# Nanobody substitutions against a flowering-plant SUMO

An exposed phenylalanine stands out from a β-strand of this target, the small ubiquitin-related modifier (SUMO) of a flowering plant (Mesangiospermae). Beside that strand lies a helix bearing lysine and arginine side chains.

Target sequence: MEKRGVRLQQQNRVPENCVDRSKNMSANDEDKKPAGDHINLKVKGQDGNEVFFRIKRSTQLKKLMNAYCDRQSVEINSIAFLFDGRRLRAEQTPDELEMEEGDEIDAMLHQTGGGIGF

Starting nanobody: QVQLVESGGGLVQPGGSLRLSCAASGFTFSNYVMGWFRQDPGKEREFVAALNSGGGITAYADSVKGRFTISRDNAKNTLYLQMNNPKPEDTAVYYCARGTYDYDDDIWVIDNYWGQGTQVTVSS

The predicted pose of the binder on its target:
């Protein structure tokens, strides 16, 4: 079980985003990050509004969901996020879901149905 | 009011070069991530390139790496895309876009402010 499908993606766990450098960008330190660490995703709402994201493949989608809901001024519990027709969970990552560059996530207004807490 | 105005598009030969510009106003340009997207008629927009606020970090779509260069001039509030060795598949309307970067989470979020775009046509 252990050797099947093992990639060296865990070698990319160097926390490039663990340093607060909002004012000081060091190209040398952050340029060591492989280009394949990031993915561009699109979240498309039912109103046709689109928000583009670029995140690490290891980032929990909770971060993307929160950022989307903040921009739309809605509560996270009011939105169902779908990929390939399946509802996404906040702890999932693009790598876990095998998302590819340019993949689309659908955001659907979802008042309740059992979305209690988060 | 945020305004982004693209220019510099036109007809270019394969193997030539073209430089696109984006004039920004209505916000503090030097505080934002900027990027380029492109779109064929009837298709969805696709990412081309992005550049952080300081210009030290870039990202490129695989299809343009090594051929296109994104840059900015914060004193002129202007974003650039240098298109070298364009191919017919690069034919599209090019849009610049403003975004933000959250260093804690390493997330680039592109704002939904789009200009009219500038047409680039690469002759075959």
């Amino acid at each position: 079980m252990e050797k099947r499908g093992v990639r060296l993606q865990q070698q990319n766990r160097v926390p490039e985003n663990c340093v607060d450098r909002s004012k000081n960008m060091s190209a040398n330190d952050e340029d060591k990050k492989p280009a394949g660490d990031h993915i561009n995703l699109k979240v498309k709402g039912q109103d046709g509004n689109e928000v583009f994201f670029r995140i690490k493949r290891s980032t929990q989608l909770k971060k993307l969901m929160n950022a989307y809901c903040d921009r739309q001024s809605v509560e996270i519990n009011s939105i169902a996020f779908l990929f390939d027709g399946r509802r996404l969970r906040a702890e999932q990552t693009p790598d876990e879901l095998e998302m590819e560059e340019g993949d689309e996530i659908d955001a659907m207004l979802h008042q309740t149905g059992g979305g209690i807490g988060f | 009011q945020v305004q982004l105005v693209e220019s510099g598009g036109g007809l270019v030969q394969p193997g030539g070069s073209l430089r696109l510009s984006c004039a920004a106003s209505g916000f503090t340009f030097s505080n934002y991530v900027m990027g380029w997207f492109r779109q064929d008629p009837g298709k969805e927009r696709e990412f081309v390139a992005a550049l952080n606020s300081g210009g030290g970090i870039t990202a490129y779509a695989d299809s343009v790496k090594g051929r296109f260069t994104i840059s900015r001039d914060n004193a002129k509030n202007t974003l650039y895309l240098q298109m070298n060795n364009p191919k017919p598949e690069d034919t599209a309307v090019y849009y610049c876009a403003r975004g933000t970067y959250d260093y804690d989470d390493d997330i680039w979020v592109i704002d939904n402010y789009w200009g009219q775009g500038t047409q680039v046509t690469v002759s075959s």

Structures and binding changes alike came from a computer model's assessment of each variant's interface, and none was measured. Numbering is sequential along each chain and follows no antibody scheme.

At the start, the binder's CDR3 loop ran along the strand, with Trp108 and Ile110 hydrogen-bonded, backbone to backbone, to target Arg54 and Phe52. Binder framework residues Phe37 and Trp114 also lay against Phe52, while binder Asp105 and Asp111 formed salt bridges with Lys63 and Arg71 on the target's helix. This design served as the first lead.

## 1. Asn52Tyr

Asn52Tyr, in CDR2, left predicted binding essentially unchanged, and the starting design remained the current lead. The asparagine had only grazed target Met25, and the tyrosine found no consistent partner as the binder repositioned. Binder Ile57 and Tyr103 lost contact with target Met25 and Arg21, respectively, apparently at little cost.

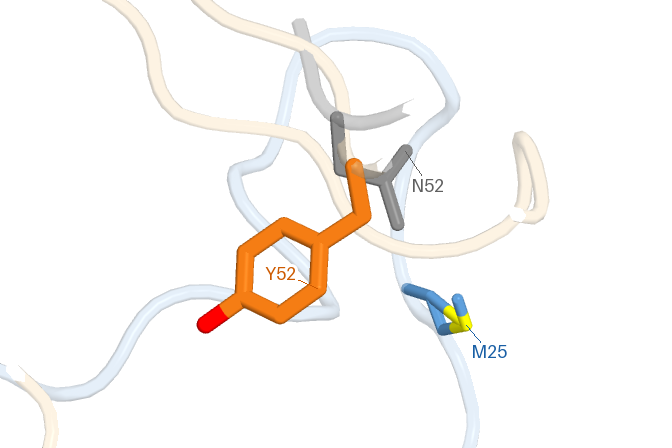
Asn52Tyr near target Met25, with the old side chain in gray, the new one in orange and the target in blue. Throughout, dashed lines are the polar contacts of just the one model drawn; the discussion ignores those that don't recur across predictions.

## 2. Ile107Tyr

The CDR3 substitution Ile107Tyr was predicted to impair binding severely and was dropped. Isoleucine had nestled against Ile55 on the target's strand and Lys63 on its helix. With tyrosine, the binder could not be placed reliably. A long aromatic side chain with a polar tip may fit poorly between strand and helix.

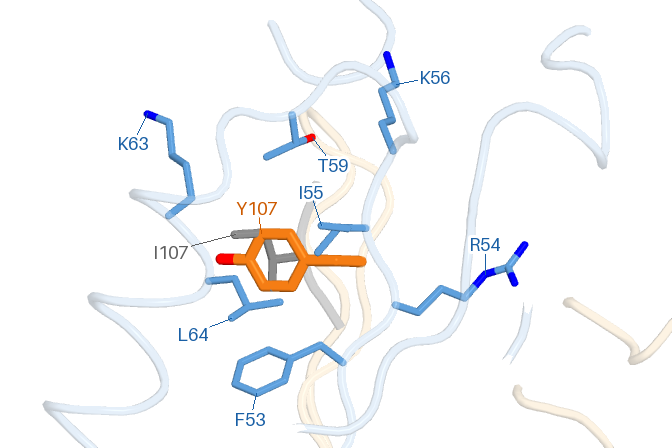
Ile107Tyr laid onto the earlier design's pose, among target residues including Phe53, Ile55, Lys63 and Leu64.

## 3. Asp106Tyr and Asp111Asn

With Asp106Tyr and Asp111Asn together in CDR3, the modelled interaction became much weaker, so the current lead stood. Tyr106 still touched target Lys56 but lacked the aspartate's hydrogen bond to target His38. Asn111 exchanged the salt bridge to target Arg71 for contact with Val51 and a hydrogen bond to the Glu50 backbone. The binder also moved, separating its Asn112 from target Asn49 and its Trp114 from target Phe52. This variant alone could not show which substitution was responsible.

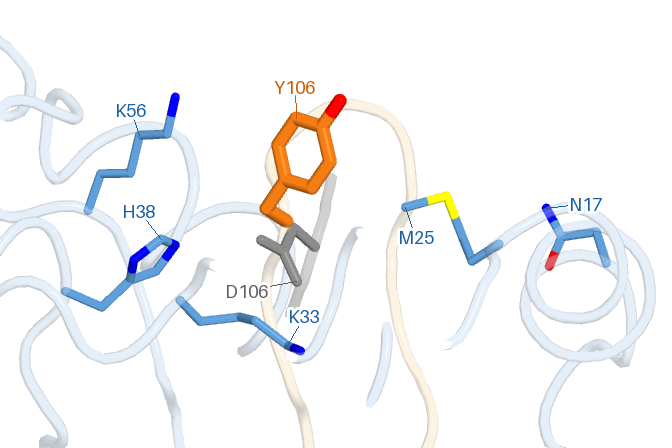
Asp106Tyr with target residues including Lys33, His38 and Lys56.

## 4. Asp106Ser

Asp106Ser greatly reduced predicted binding and was not kept. In an altered pose, serine paired its backbone with that of target Lys56, touched Thr59 and hydrogen-bonded to Lys63, while binder Ile107 reached target Phe53 and Leu64. These additions did not compensate. Like tyrosine, serine removed both the bond to target His38 and a negative charge near Lys56, suggesting that one or both mattered.

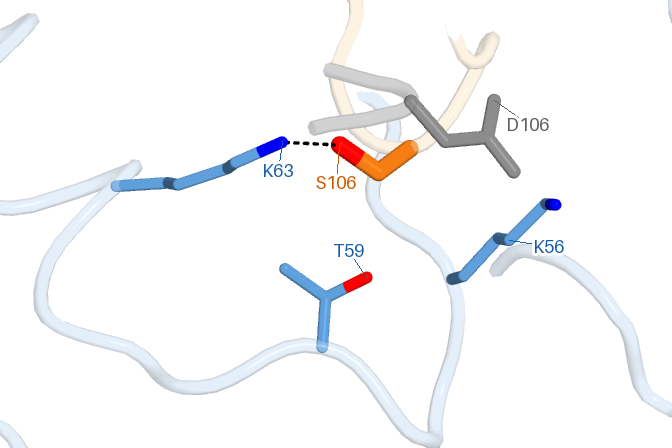
Asp106Ser beside target Lys56, Thr59 and Lys63, with the old binder laid onto the new pose.

## 5. Ile107Trp and Trp108Met

The variant carrying Ile107Trp and Trp108Met was expected to be a far weaker binder and was set aside. The original residues had lain against target Ile55 and Lys63, and along target Arg54, respectively. No dependable arrangement emerged for their replacements. Crowding at position 107 would agree with the tyrosine result, although losing Trp108 may also have contributed.

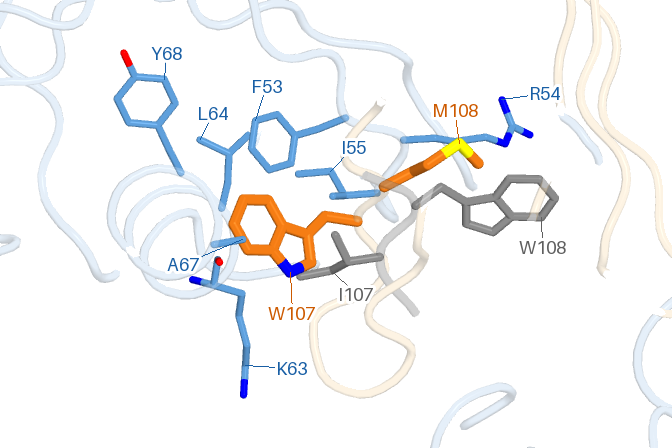
Ile107Trp and Trp108Met laid onto the earlier design's pose, near target Phe53, Arg54, Ile55 and Lys63.

## 6. Ile107Thr

Ile107Thr weakened the modelled interaction sharply, and isoleucine stayed. Threonine kept contact with target Ile55 but not Lys63, and as the binder moved, its Asp106 slipped off target Lys56. Threonine branches as isoleucine does but is shorter and polar, so it probably filled this hydrophobic space less well.

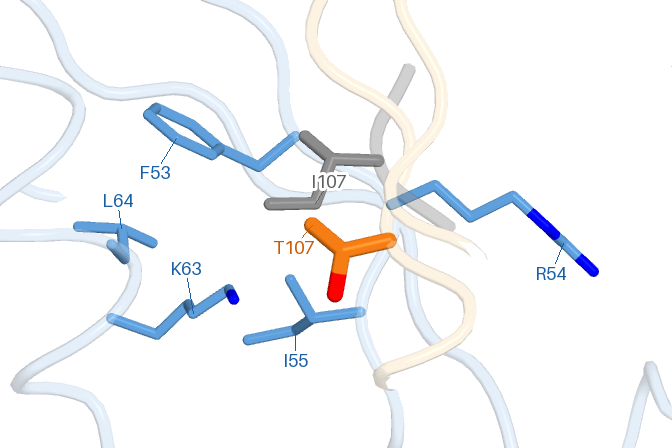
Ile107Thr with target Phe53, Arg54, Ile55, Lys63 and Leu64.

## 7. Asp111Asn

On its own, Asp111Asn was predicted to improve binding, and this variant became the current lead. The neutral amide replaced the salt bridge to target Arg71 with a hydrogen bond and settled against target Val51, a nonpolar neighbor that may suit it better than a carboxylate. Binder Ser30, Asn31 and Ser53 gained contacts with target Lys23, Val19 and Asp20, respectively, though binder Trp114 left target Phe52. The result pointed to Asp106Tyr as the likely liability in variant 3.

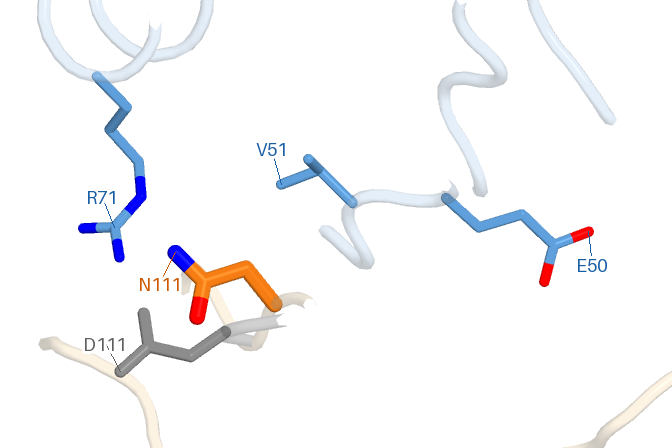
Asp111Asn beside target Glu50, Val51 and Arg71.

## 8. Asp105Glu

Predicted binding was reduced by Asp105Glu in CDR3, which was not carried forward. Glutamate rested against target Lys63 and formed a salt bridge with it, just as aspartate had, and binder Ile57 gained contact with target Glu30. The contacts did not explain the decline, though a longer, more flexible side chain may cost more to hold in place.

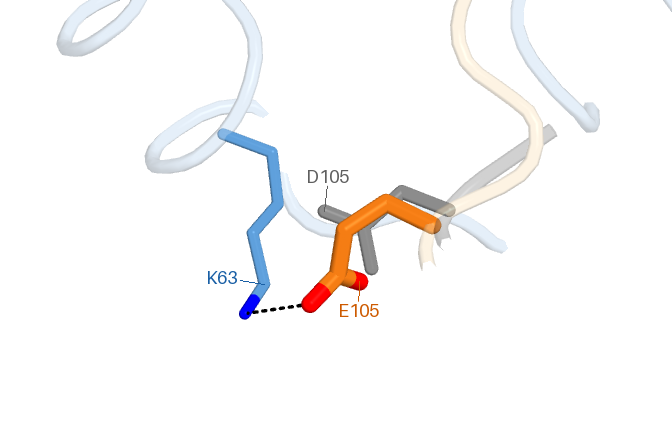
Asp105Glu next to target Lys63.

## 9. Val33Ala

Val33Ala, in CDR1, strengthened the modelled interaction and joined Asp111Asn in the current lead. Valine had pressed against target Asp20, whereas alanine only brushed it. Trimming a nonpolar group beside a carboxylate may have relieved crowding or left the charge better solvated.

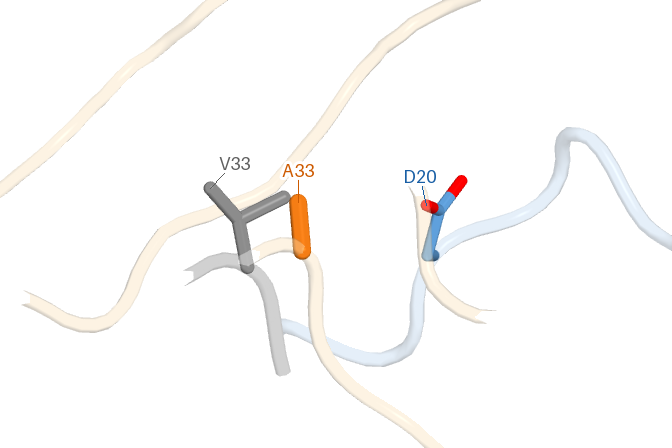
Val33Ala next to target Asp20.

## 10. Tyr32Met and Val109Phe

Combining Tyr32Met in CDR1 with Val109Phe in CDR3 was predicted to impair binding greatly, and neither was retained. Binder Tyr32 had contacted target Cys18, and Val109 had sat against target Phe53 and Arg71. The new complex was too uncertain for its contacts to be read. A rigid ring may have been too bulky at 109, but its effect could not be separated from the loss of Tyr32.

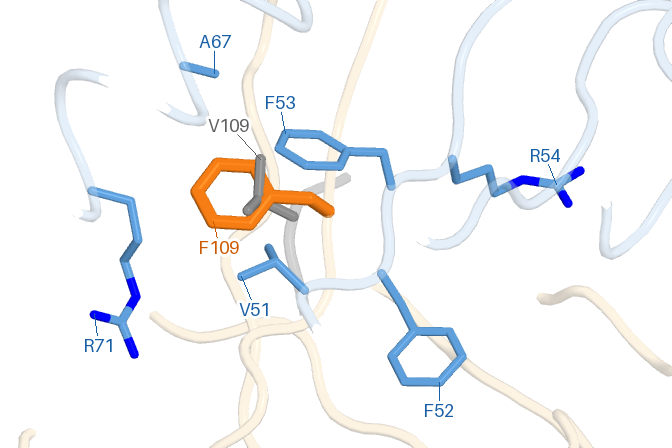
Val109Phe among target residues including Val51, Phe53, Ala67 and Arg71.

## 11. Val109Met and Ile110Phe

With Val109Met and Ile110Phe, the nanobody was expected to be a stronger binder, and both entered the current lead. Methionine kept valine's contacts with target Phe53 and Arg71 and extended to Val51 and Ala67, while Phe110 preserved the backbone bond to target Phe52. Binder Ile107 gained target Phe53 and binder Trp114 returned to Phe52, although Asn111 lost its hydrogen bond to target Arg71. A flexible hydrophobic chain plausibly filled the space between strand and helix better, but neither substitution was tested alone.

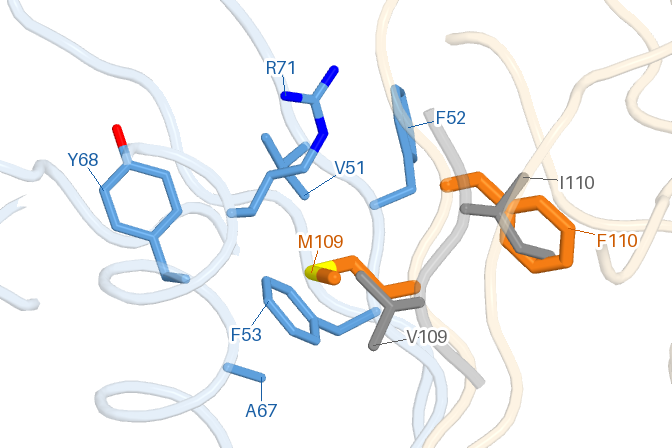
Val109Met and Ile110Phe with target Val51, Phe52, Phe53, Ala67, Tyr68 and Arg71.

## 12. Thr58Val

Thr58Val, in CDR2, made no appreciable difference to predicted binding and was not adopted. Threonine had made only glancing contact with target Glu30, and the similarly sized valine had no lasting partner. The hydroxyl seemed to add little to the interface.

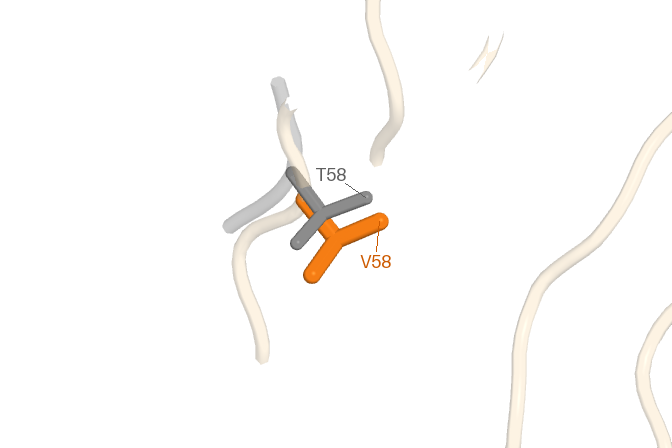
Thr58Val, with no target residue near enough to be drawn.

## 13. Ile107Thr

When Ile107Thr was introduced into the updated lead, predicted binding fell steeply, and isoleucine was again retained. Threonine held on to target Ile55 and Lys63 but lost Phe53. The binder settled differently, gaining a salt bridge from its Asp102 to target Lys63 while giving up contacts with target Lys23, Met25 and Ala27. A large penalty in both backgrounds supported a need for hydrophobic bulk at 107.

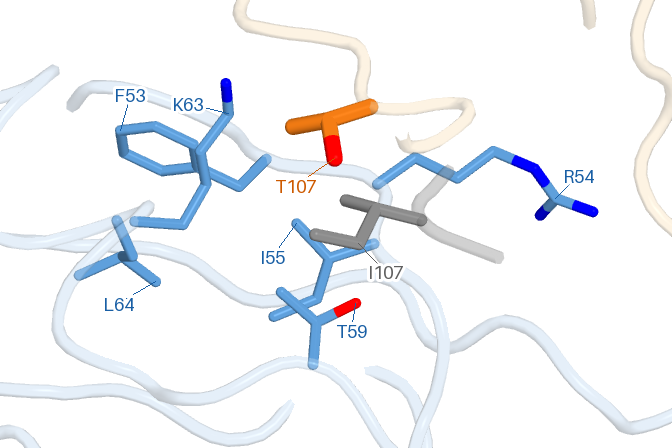
Ile107Thr among target residues including Phe53, Ile55, Thr59 and Lys63.

## 14. Trp108Phe and Met109Ile

After Trp108Phe and Met109Ile, the modelled interaction was about as strong as before, so the current lead stood. Phe108 kept the backbone bond to target Arg54 without tryptophan's additional packing. Ile109 touched target Phe53 and Arg71 but not Val51 or Ala67. The binder moved, losing some target loop contacts and gaining a hydrogen bond from its Thr100 to target Arg71. Neither tryptophan's size nor methionine's reach appeared essential, though opposing effects could have cancelled.

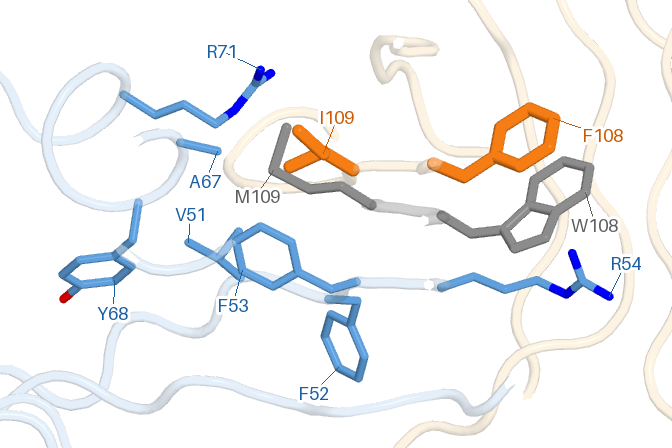
Trp108Phe and Met109Ile near target Val51, Phe53, Arg54, Ala67 and Arg71.

## 15. Ile57Leu and Ala59Ser

The CDR2 pair Ile57Leu and Ala59Ser left predicted binding roughly level and was not taken up. Leucine gave up isoleucine's contact with target Met25 and merely skimmed Glu30. Serine hydrogen-bonded to target Arg54, where alanine had simply rested. In the adjusted pose, binder Tyr60 also bonded to Arg54, while bonds to target Lys23 and Ala27 disappeared. The gains and losses may have balanced.

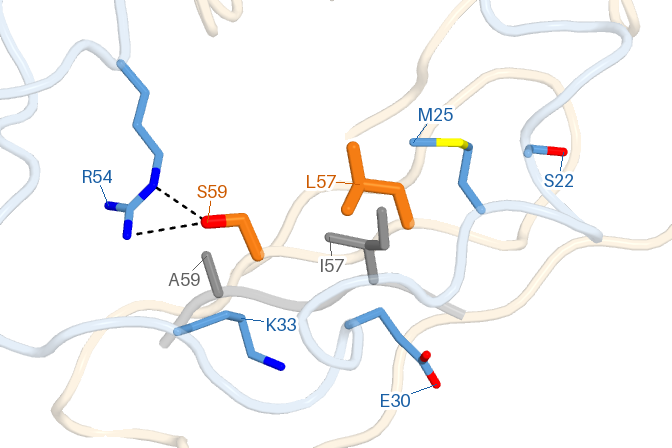
Ile57Leu and Ala59Ser with target Ser22, Met25, Glu30, Lys33 and Arg54.

## The resulting design and what the predictions favored

The best design was variant 11, carrying Val33Ala, Val109Met, Ile110Phe and Asp111Asn. Its interface was modelled with confidence, and it was predicted to bind far better than the starting nanobody.

Final sequence: QVQLVESGGGLVQPGGSLRLSCAASGFTFSNYAMGWFRQDPGKEREFVAALNSGGGITAYADSVKGRFTISRDNAKNTLYLQMNNPKPEDTAVYYCARGTYDYDDDIWMFNNYWGQGTQVTVSS

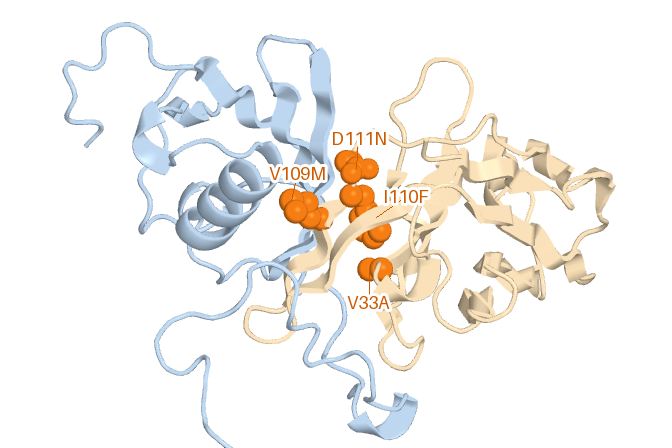
The whole final complex, with the target in pale blue, the binder in pale orange and the side chains that differ from the start as orange spheres.

The predictions favored a CDR3 whose backbone at 108 and 110 paired with target Arg54 and Phe52, supported by framework aromatics against Phe52. Binder position 107 called for a medium-sized hydrophobic side chain against target Phe53, Ile55 and Lys63, and nothing tried matched isoleucine. Methionine at 109 with phenylalanine at 110 did well, and isoleucine at 109 was tolerated alongside Phe108.

Among the binder's polar positions, the predictions preferred aspartate at 105 facing target Lys63, aspartate at 106 facing target His38 and Lys56, and neutral asparagine at 111 near target Arg71. A small side chain suited binder position 33 beside target Asp20, while the CDR2 substitutions made little difference. The changes to avoid, on this computed evidence, were aromatic or small polar residues at 107, replacing Asp106, lengthening Asp105 and, less certainly, a ring at 109.